# Side-chain changes in a minibinder against a Bacillota phosphoribosyltransferase domain

The binder covers a surface formed by two helices and neighbouring loops of a phosphoribosyltransferase domain-containing protein from Bacillota. All structures and binding effects described here are computed rather than measured.

Target sequence: MKNKTVKTQELTNNGQDWLRVTLDGRDFDLPFKQIGDRKVAFLDISGQVDFIEQMADLLVEQIQETGLEFDTLLNPVAKSNALAHAIASRLMKTVNPALTSTVVARKSKPGEHHLVEADYKSVTTNGSQTLYLTDEEAKSLQGRSVLLVDDVYGAGGATKALEELLAKAGAKKAGHVVCAVEKQPDLPKDLIYLYELPSYPAQS

Starting binder, 77 residues: DERRFRRLLREIRRRFKRMMKDPRDFEVFRYSWKYIRRAVRRAVEDGRDPKFVFRTPSGKRYVLRISRDGATLERLN

A model of the two together, with the target as the first chain:
Amino acid sequence: MKNKTVKTQELTNNGQDWLRVTLDGRDFDLPFKQIGDRKVAFLDISGQVDFIEQMADLLVEQIQETGLEFDTLLNPVAKSNALAHAIASRLMKTVNPALTSTVVARKSKPGEHHLVEADYKSVTTNGSQTLYLTDEEAKSLQGRSVLLVDDVYGAGGATKALEELLAKAGAKKAGHVVCAVEKQPDLPKDLIYLYELPSYPAQS
Amino acid sequence: DERRFRRLLREIRRRFKRMMKDPRDFEVFRYSWKYIRRAVRRAVEDGRDPKFVFRTPSGKRYVLRISRDGATLERLN
Repeated sequence: MKNKTVKTQELTNNGQDWLRVTLDGRDFDLPFKQIGDRKVAFLDISGQVDFIEQMADLLVEQIQETGLEFDTLLNPVAKSNALAHAIASRLMKTVNPALTSTVVARKSKPGEHHLVEADYKSVTTNGSQTLYLTDEEAKSLQGRSVLLVDDVYGAGGATKALEELLAKAGAKKAGHVVCAVEKQPDLPKDLIYLYELPSYPAQS
Repeated sequence: DERRFRRLLREIRRRFKRMMKDPRDFEVFRYSWKYIRRAVRRAVEDGRDPKFVFRTPSGKRYVLRISRDGATLERLN
């Protein structure tokens, strides 16, 4: 479900191409970068306090308006950590005060105590990535309904890994929230997002 | 549509005041107000039917349903 109030516009400034994202009348410019054989609008939310706050407000608005119920969140480390916190904090103060903790799936083994792992392919790391939960984190999720959170939905590999972690922990997927999707023909019906990231074949 | 928007907001506020007697529960409504107001706008202008499910500090569950024609607030437990 795309947010209908968020607007995007492609523009060029001083030889650099940008995707302008407008959130409640405020503009945020994302650079186009070449990644592999494609030129893509690149979303990097790390350290972007204002951008994260504005996106979290709009994502929480969508989550609340659907009436979706869940017990906690799960996000993969690290780029979505601040986003997941901003979303959870807002929900804790509004519709779900019991949401006082969340779970972060790890990309390194958490010592010798882990119950579940799931692999996925990552374009930016040029290979497989593994996500882990500790035994304690997996037990904390058992029987619970979990909202998945991430910054971008791309090929869906990270999503499949998060879903596998939930299944192995005995948890249910309540839904899935991201800031943006890479433009593509088939998006999951349960996906909540704000805008699309265009990509183009790179020129030789 | 502005008259309908204001009428729905008054109706919703009144329903919450009647049903949420615990101050901790009412504070949840106060923090939710900006989201509710935006949802009422979309119900009036875009014909959307938003639904909020509140799980309050006192352990109560409420469902707020909004349409362009009215709002309901129901306690589930």

One target helix presents Asp57, Glu61, Gln64 and Glu65, followed by a loop bearing Glu69. The other ends in Lys93, Thr94 and Val95, just before Pro97. The binder meets them mainly with its second helix and first strand. Each round alters the parent, meaning the best design so far. Changed residues always belong to the binder.

## Round 1

Changing tyrosine 35 to leucine and arginine 38 to phenylalanine pushes predicted binding sharply downward. In the parent's second helix, Tyr35 hydrogen-bonds to target Asp57 and lies against Val60, Glu61, Gln64 and Thr94, while Arg38 forms salt bridges with Asp24 and Glu61. Neither replacement can supply those polar bonds. The variant cannot be placed reliably, and the parent stays.

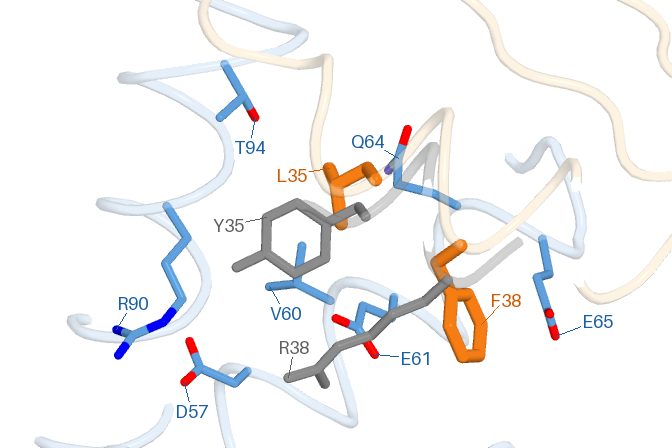
Tyrosine 35 to leucine and arginine 38 to phenylalanine near target Asp57 and Glu61, with old side chains gray, new ones orange and target residues blue. Each close-up shows one of several predicted models, with close polar atoms joined by dashes; only those that persist from model to model count as bonds in the text.

## Round 2

Upon changing arginine 61 to tyrosine, the complex is predicted to form less readily. Binder Arg61, on the second strand, pairs with target Glu69. Losing that charge attraction may explain the decline, although the variant's position is uncertain. Arginine stays.

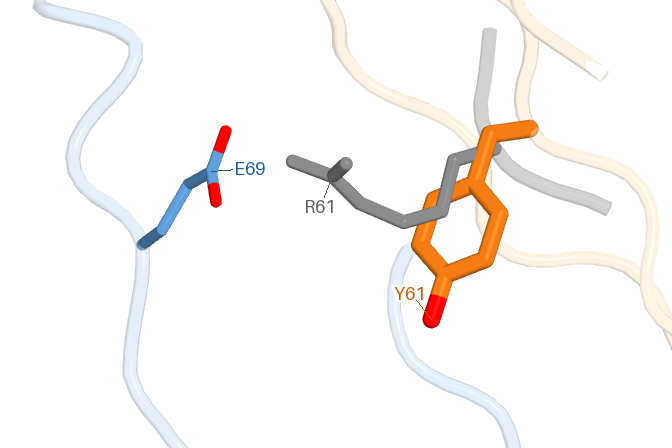
Arginine 61 to tyrosine beside target Glu69.

## Round 3

Taken together, lysine 34 to arginine and tyrosine 35 to arginine appear to disfavor predicted binding strongly. Lys34 makes a salt bridge with target Asp57, which arginine could in principle preserve. Losing the Tyr35 ring is the likelier cause, but the changes are not separated and no dependable model emerges. Both are dropped.

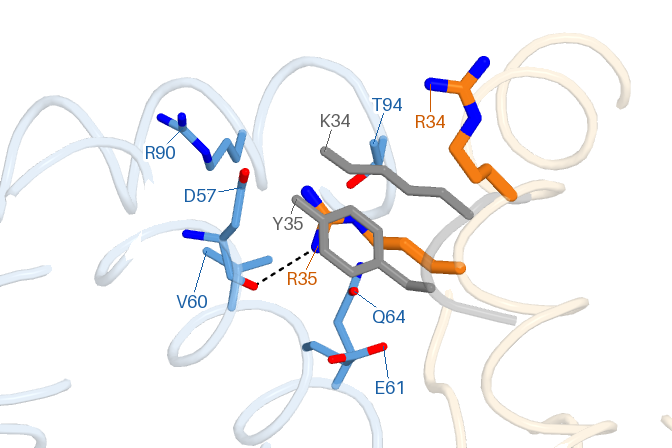
Lysine 34 to arginine and tyrosine 35 to arginine near target Asp57, Val60 and Thr94.

## Round 4

Versus the parent, a variant changing arginine 48 to glutamate and arginine 61 to tyrosine is predicted to bind worse, with no settled placement. Loop residue Arg48 only grazes target Met1 and Glu65. Tyr61 alone already causes a decline, so the effect of Glu48 is unclear. Neither is kept.

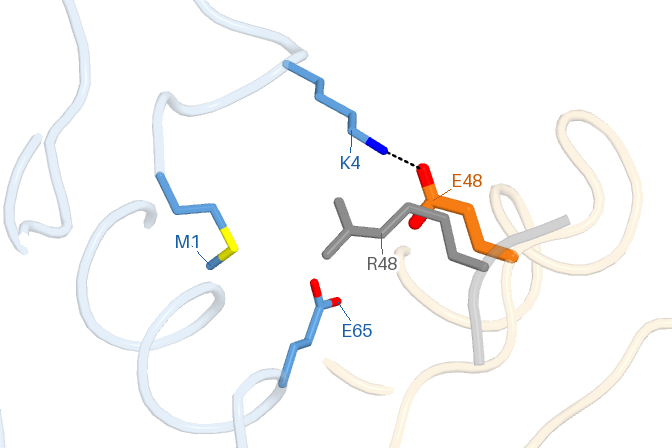
Arginine 48 to glutamate near target Met1, Lys4 and Glu65.

## Round 5

Changing valine 28 to aspartate leaves a much weaker predicted binder. Val28, in the second helix, rests on target Thr94. Stripping water from a carboxylate at such a contact is probably costly, though the variant gives no trustworthy arrangement to inspect. Valine stays.

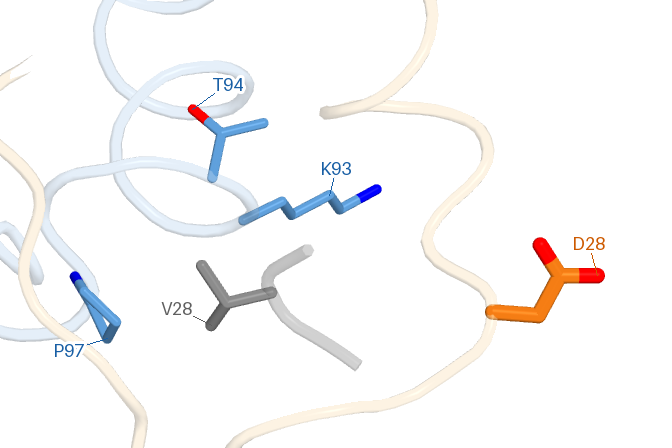
Valine 28 to aspartate, overlaid on the parent's pose, near target Thr94 and Pro97.

## Round 6

Basically, arginine 55 to glutamate pushes predicted binding far downward. On the first strand, Arg55 pairs with target Asp71, hydrogen-bonds to the Phe70 backbone and joins Val95 backbone to backbone. The variant's placement is unresolved, but glutamate would plausibly be repelled by Asp71 and Glu69. The change is discarded.

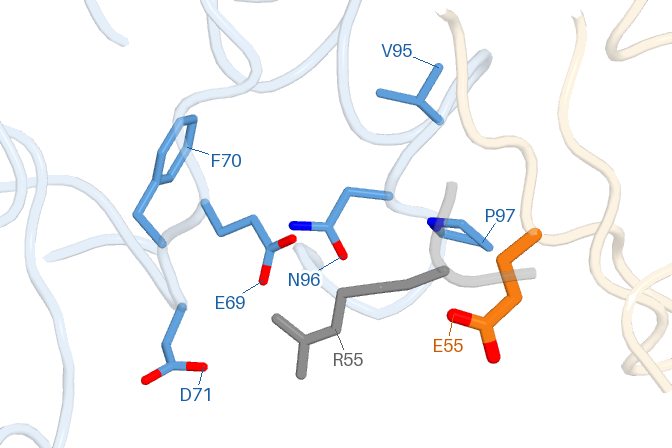
Arginine 55 to glutamate near target Glu69, Asp71 and Val95.

## Round 7

Upon changing phenylalanine 52 to glutamine, the modelled complex forms less readily and lacks a well-defined arrangement. Phe52, on the first strand, covers target Gln64 and Glu65. A flexible amide presumably covers their methylene groups less well than a flat ring. Phenylalanine stays.

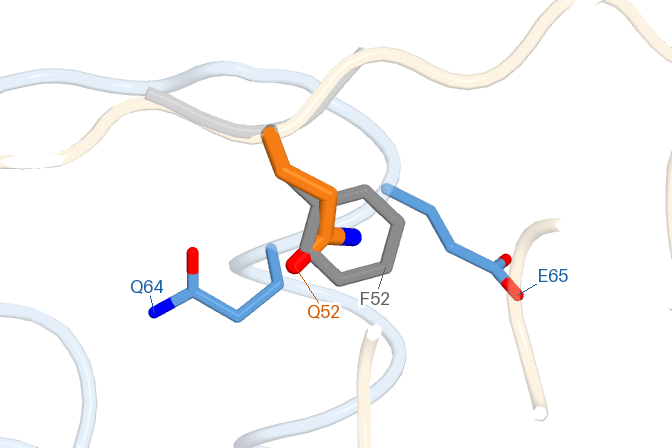
Phenylalanine 52 to glutamine beside target Gln64 and Glu65.

## Round 8

Taken on its own, arginine 38 to histidine appears neutral for predicted binding. The salt bridges to target Asp24 and Glu61 disappear, but His38 still lies against Glu61 and hydrogen-bonds to it. A polar bond may therefore suffice here. With no clear gain, the parent stays.

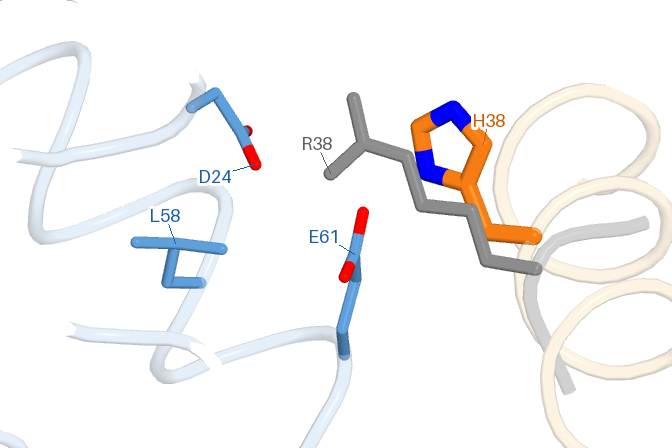
Arginine 38 to histidine near target Asp24 and Glu61.

## Round 9

Versus the parent, valine 28 to tyrosine is predicted to bind worse. A large ring may fit poorly where valine meets target Thr94, although the model is too uncertain to establish a clash. Valine is retained.

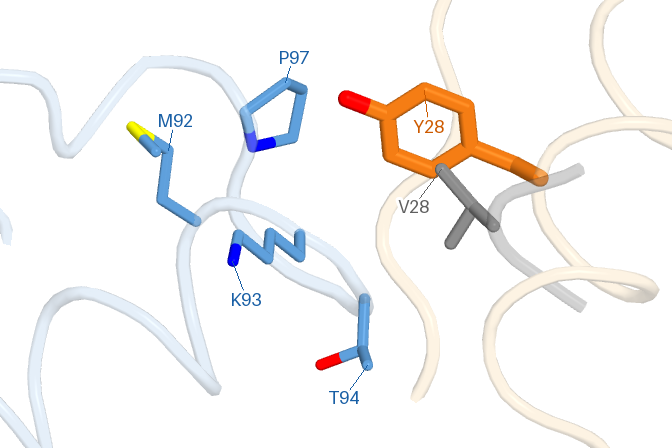
Valine 28 to tyrosine near target Lys93, Thr94 and Pro97.

## Round 10

Changing arginine 38 to phenylalanine leaves a weaker predicted binder, without a reliable position on the target. Unlike arginine or histidine, phenylalanine cannot hydrogen-bond to target Glu61, which may explain the loss. The drop is smaller than in round 1, suggesting that Leu35 adds to the damage there. Arginine stays.

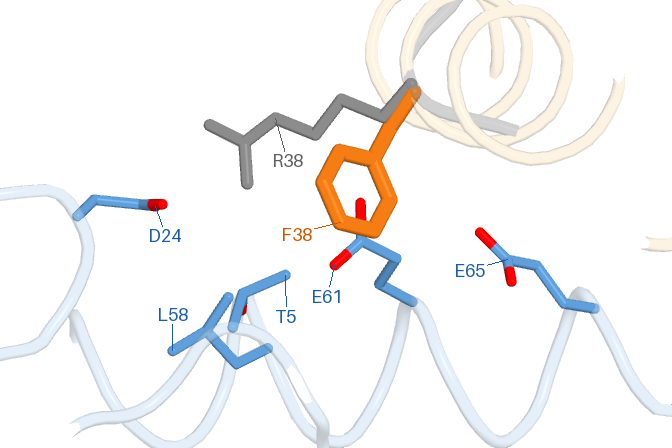
Arginine 38 to phenylalanine, overlaid on the parent's pose, near target Asp24 and Glu61.

## Round 11

Basically, proline 50 to phenylalanine pushes predicted binding sharply upward. On the first strand, Pro50 touches only target Glu65, whereas Phe50 spreads across Glu61, Gln64 and Glu65, probably burying more of their nonpolar stems.

Other contacts shift too. Binder Arg42 gains a salt bridge to Asp24, Arg48 hydrogen-bonds to Thr5, and Val28 moves from Thr94 to Pro97. Ser32 loses Thr94, and Tyr35 loses Glu61. This variant becomes the parent.

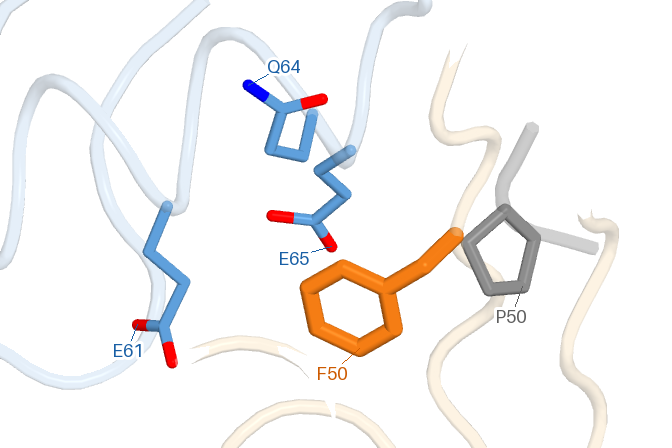
Proline 50 to phenylalanine against target Glu61, Gln64 and Glu65.

## Round 12

Upon changing valine 28 to leucine, the complex is predicted to form more readily. Valine now reaches only target Pro97, but leucine spans Thr94 and Pro97, and binder Ser32 regains Thr94. Considered alongside aspartate and tyrosine, this suggests a site suited to a medium-sized aliphatic group. Leu28 is carried forward.

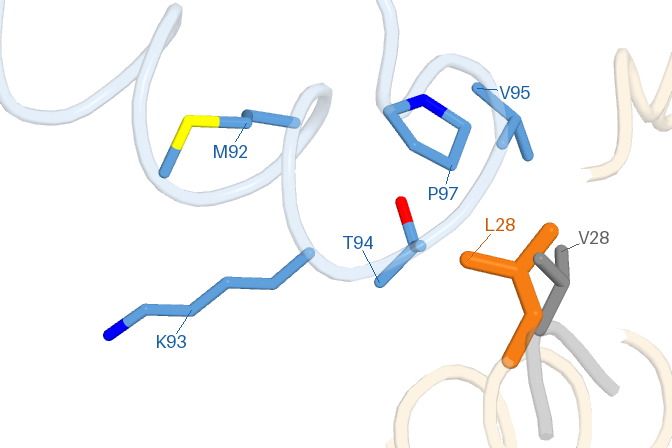
Valine 28 to leucine beside target Thr94 and Pro97.

## Round 13

Taken on its own, arginine 48 to valine appears to disfavor predicted binding. In this parent, Arg48 lies against target Lys4, hydrogen-bonds to Thr5 and pairs with Glu65. Valine merely touches Glu65, probably lacking the necessary reach and charge. Binder Arg42 gains a salt bridge to Glu65 but loses its bridge to Asp24 and its packing on Glu61, while Tyr35 loses packing on Arg90. Arg48 stays.

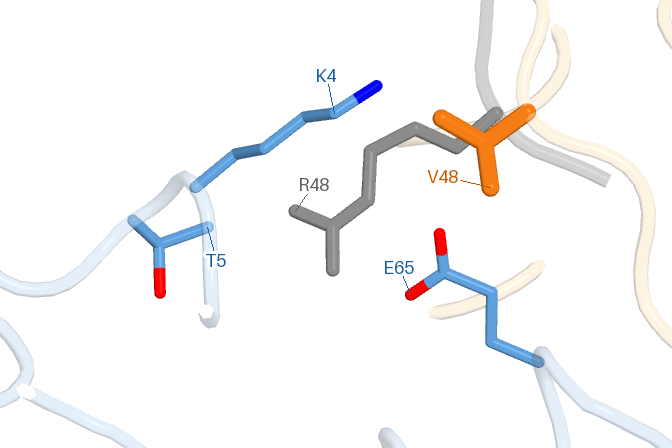
Arginine 48 to valine near target Lys4, Thr5 and Glu65.

## Round 14

Versus the parent, a variant changing phenylalanine 54 to tyrosine and arginine 55 to tyrosine is predicted to bind better. Either ring at 54 rests on target Val95. Tyr55 trades salt bridges with Glu69 and Asp71 for a hydrogen bond to Glu69 and packing on Asn96, keeping the backbone bond to Val95. Positive charge thus seems dispensable here. Both changes are carried forward, and neither can be credited alone.

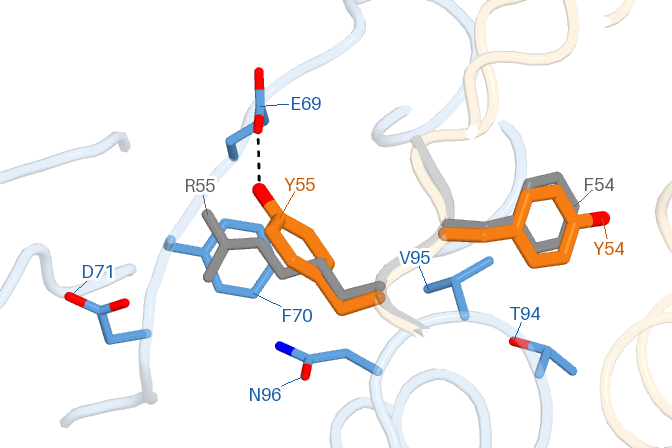
Phenylalanine 54 to tyrosine and arginine 55 to tyrosine near target Glu69, Val95 and Asn96.

## Round 15

Changing serine 32 to glycine and tyrosine 35 to isoleucine leaves a far weaker predicted binder that cannot be positioned with assurance. Ser32 touches target Thr94, while Tyr35 now hydrogen-bonds to Asp57 and Arg90 and covers Val60 and Thr94. Isoleucine lacks the ring and hydroxyl, and glycine may loosen the helix, so either could contribute. Both are dropped.

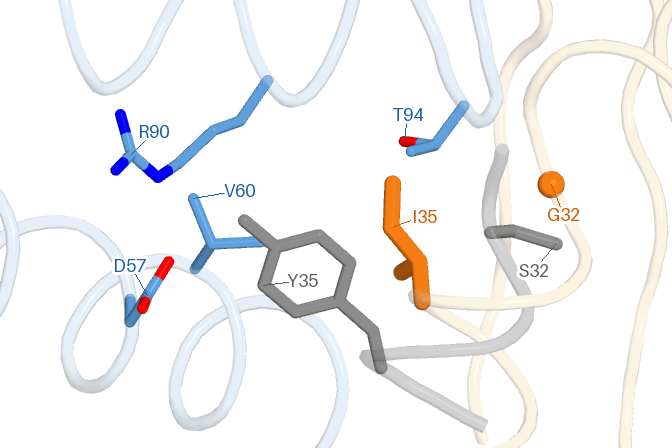
Serine 32 to glycine and tyrosine 35 to isoleucine, overlaid on the parent's pose, near target Asp57, Arg90 and Thr94.

## Round 16

Basically, tyrosine 31 to asparagine pushes predicted binding upward. Tyr31, in the second helix, only brushes target Lys93 and Thr94. The smaller Asn31 hydrogen-bonds to the Lys93 backbone and settles against Thr94, plausibly satisfying an exposed carbonyl near the helix end. Binder Arg48 also gains a salt bridge to Glu61. The change is kept.

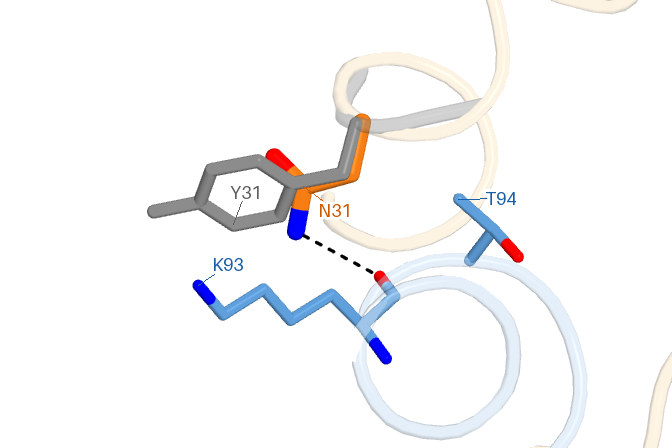
Tyrosine 31 to asparagine beside target Lys93 and Thr94.

## The resulting design

The best design carries Leu28, Asn31, Phe50, Tyr54 and Tyr55. Its interface is confidently modelled, and it is predicted to bind far better than the start.

Final sequence: DERRFRRLLREIRRRFKRMMKDPRDFELFRNSWKYIRRAVRRAVEDGRDFKFVYYTPSGKRYVLRISRDGATLERLN

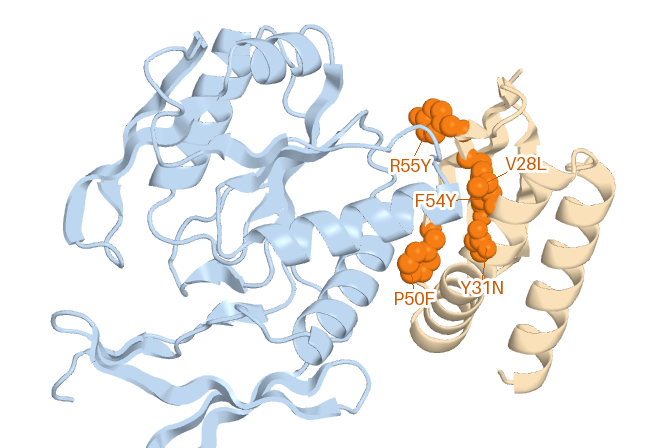
The final complex, with the target pale blue, the binder pale orange and side chains that differ from the start as orange spheres.

## What the predictions favor

Along the target's acidic helix, the predictions favor aromatic rings at binder positions 50 and 52, lying over the stretch from Glu61 to Glu65. Around them, they favor arginine at 48 and 61, and a polar partner for Glu61 at 38, either arginine or histidine. Lys34 and Arg42 add salt bridges but are never tested alone. Tyr35 links both target helices, and every variant replacing it fares much worse, though always with another change present.

From target Lys93 to Pro97, the predictions favor close fit: leucine at binder position 28, asparagine at 31 for the backbone hydrogen bond, and the tyrosine pair at 54 and 55. They disfavor acidic side chains at 28 or 55, a bulky ring at 28, glutamine at 52, and replacing the polar groups at 38 or 48 with purely hydrophobic ones.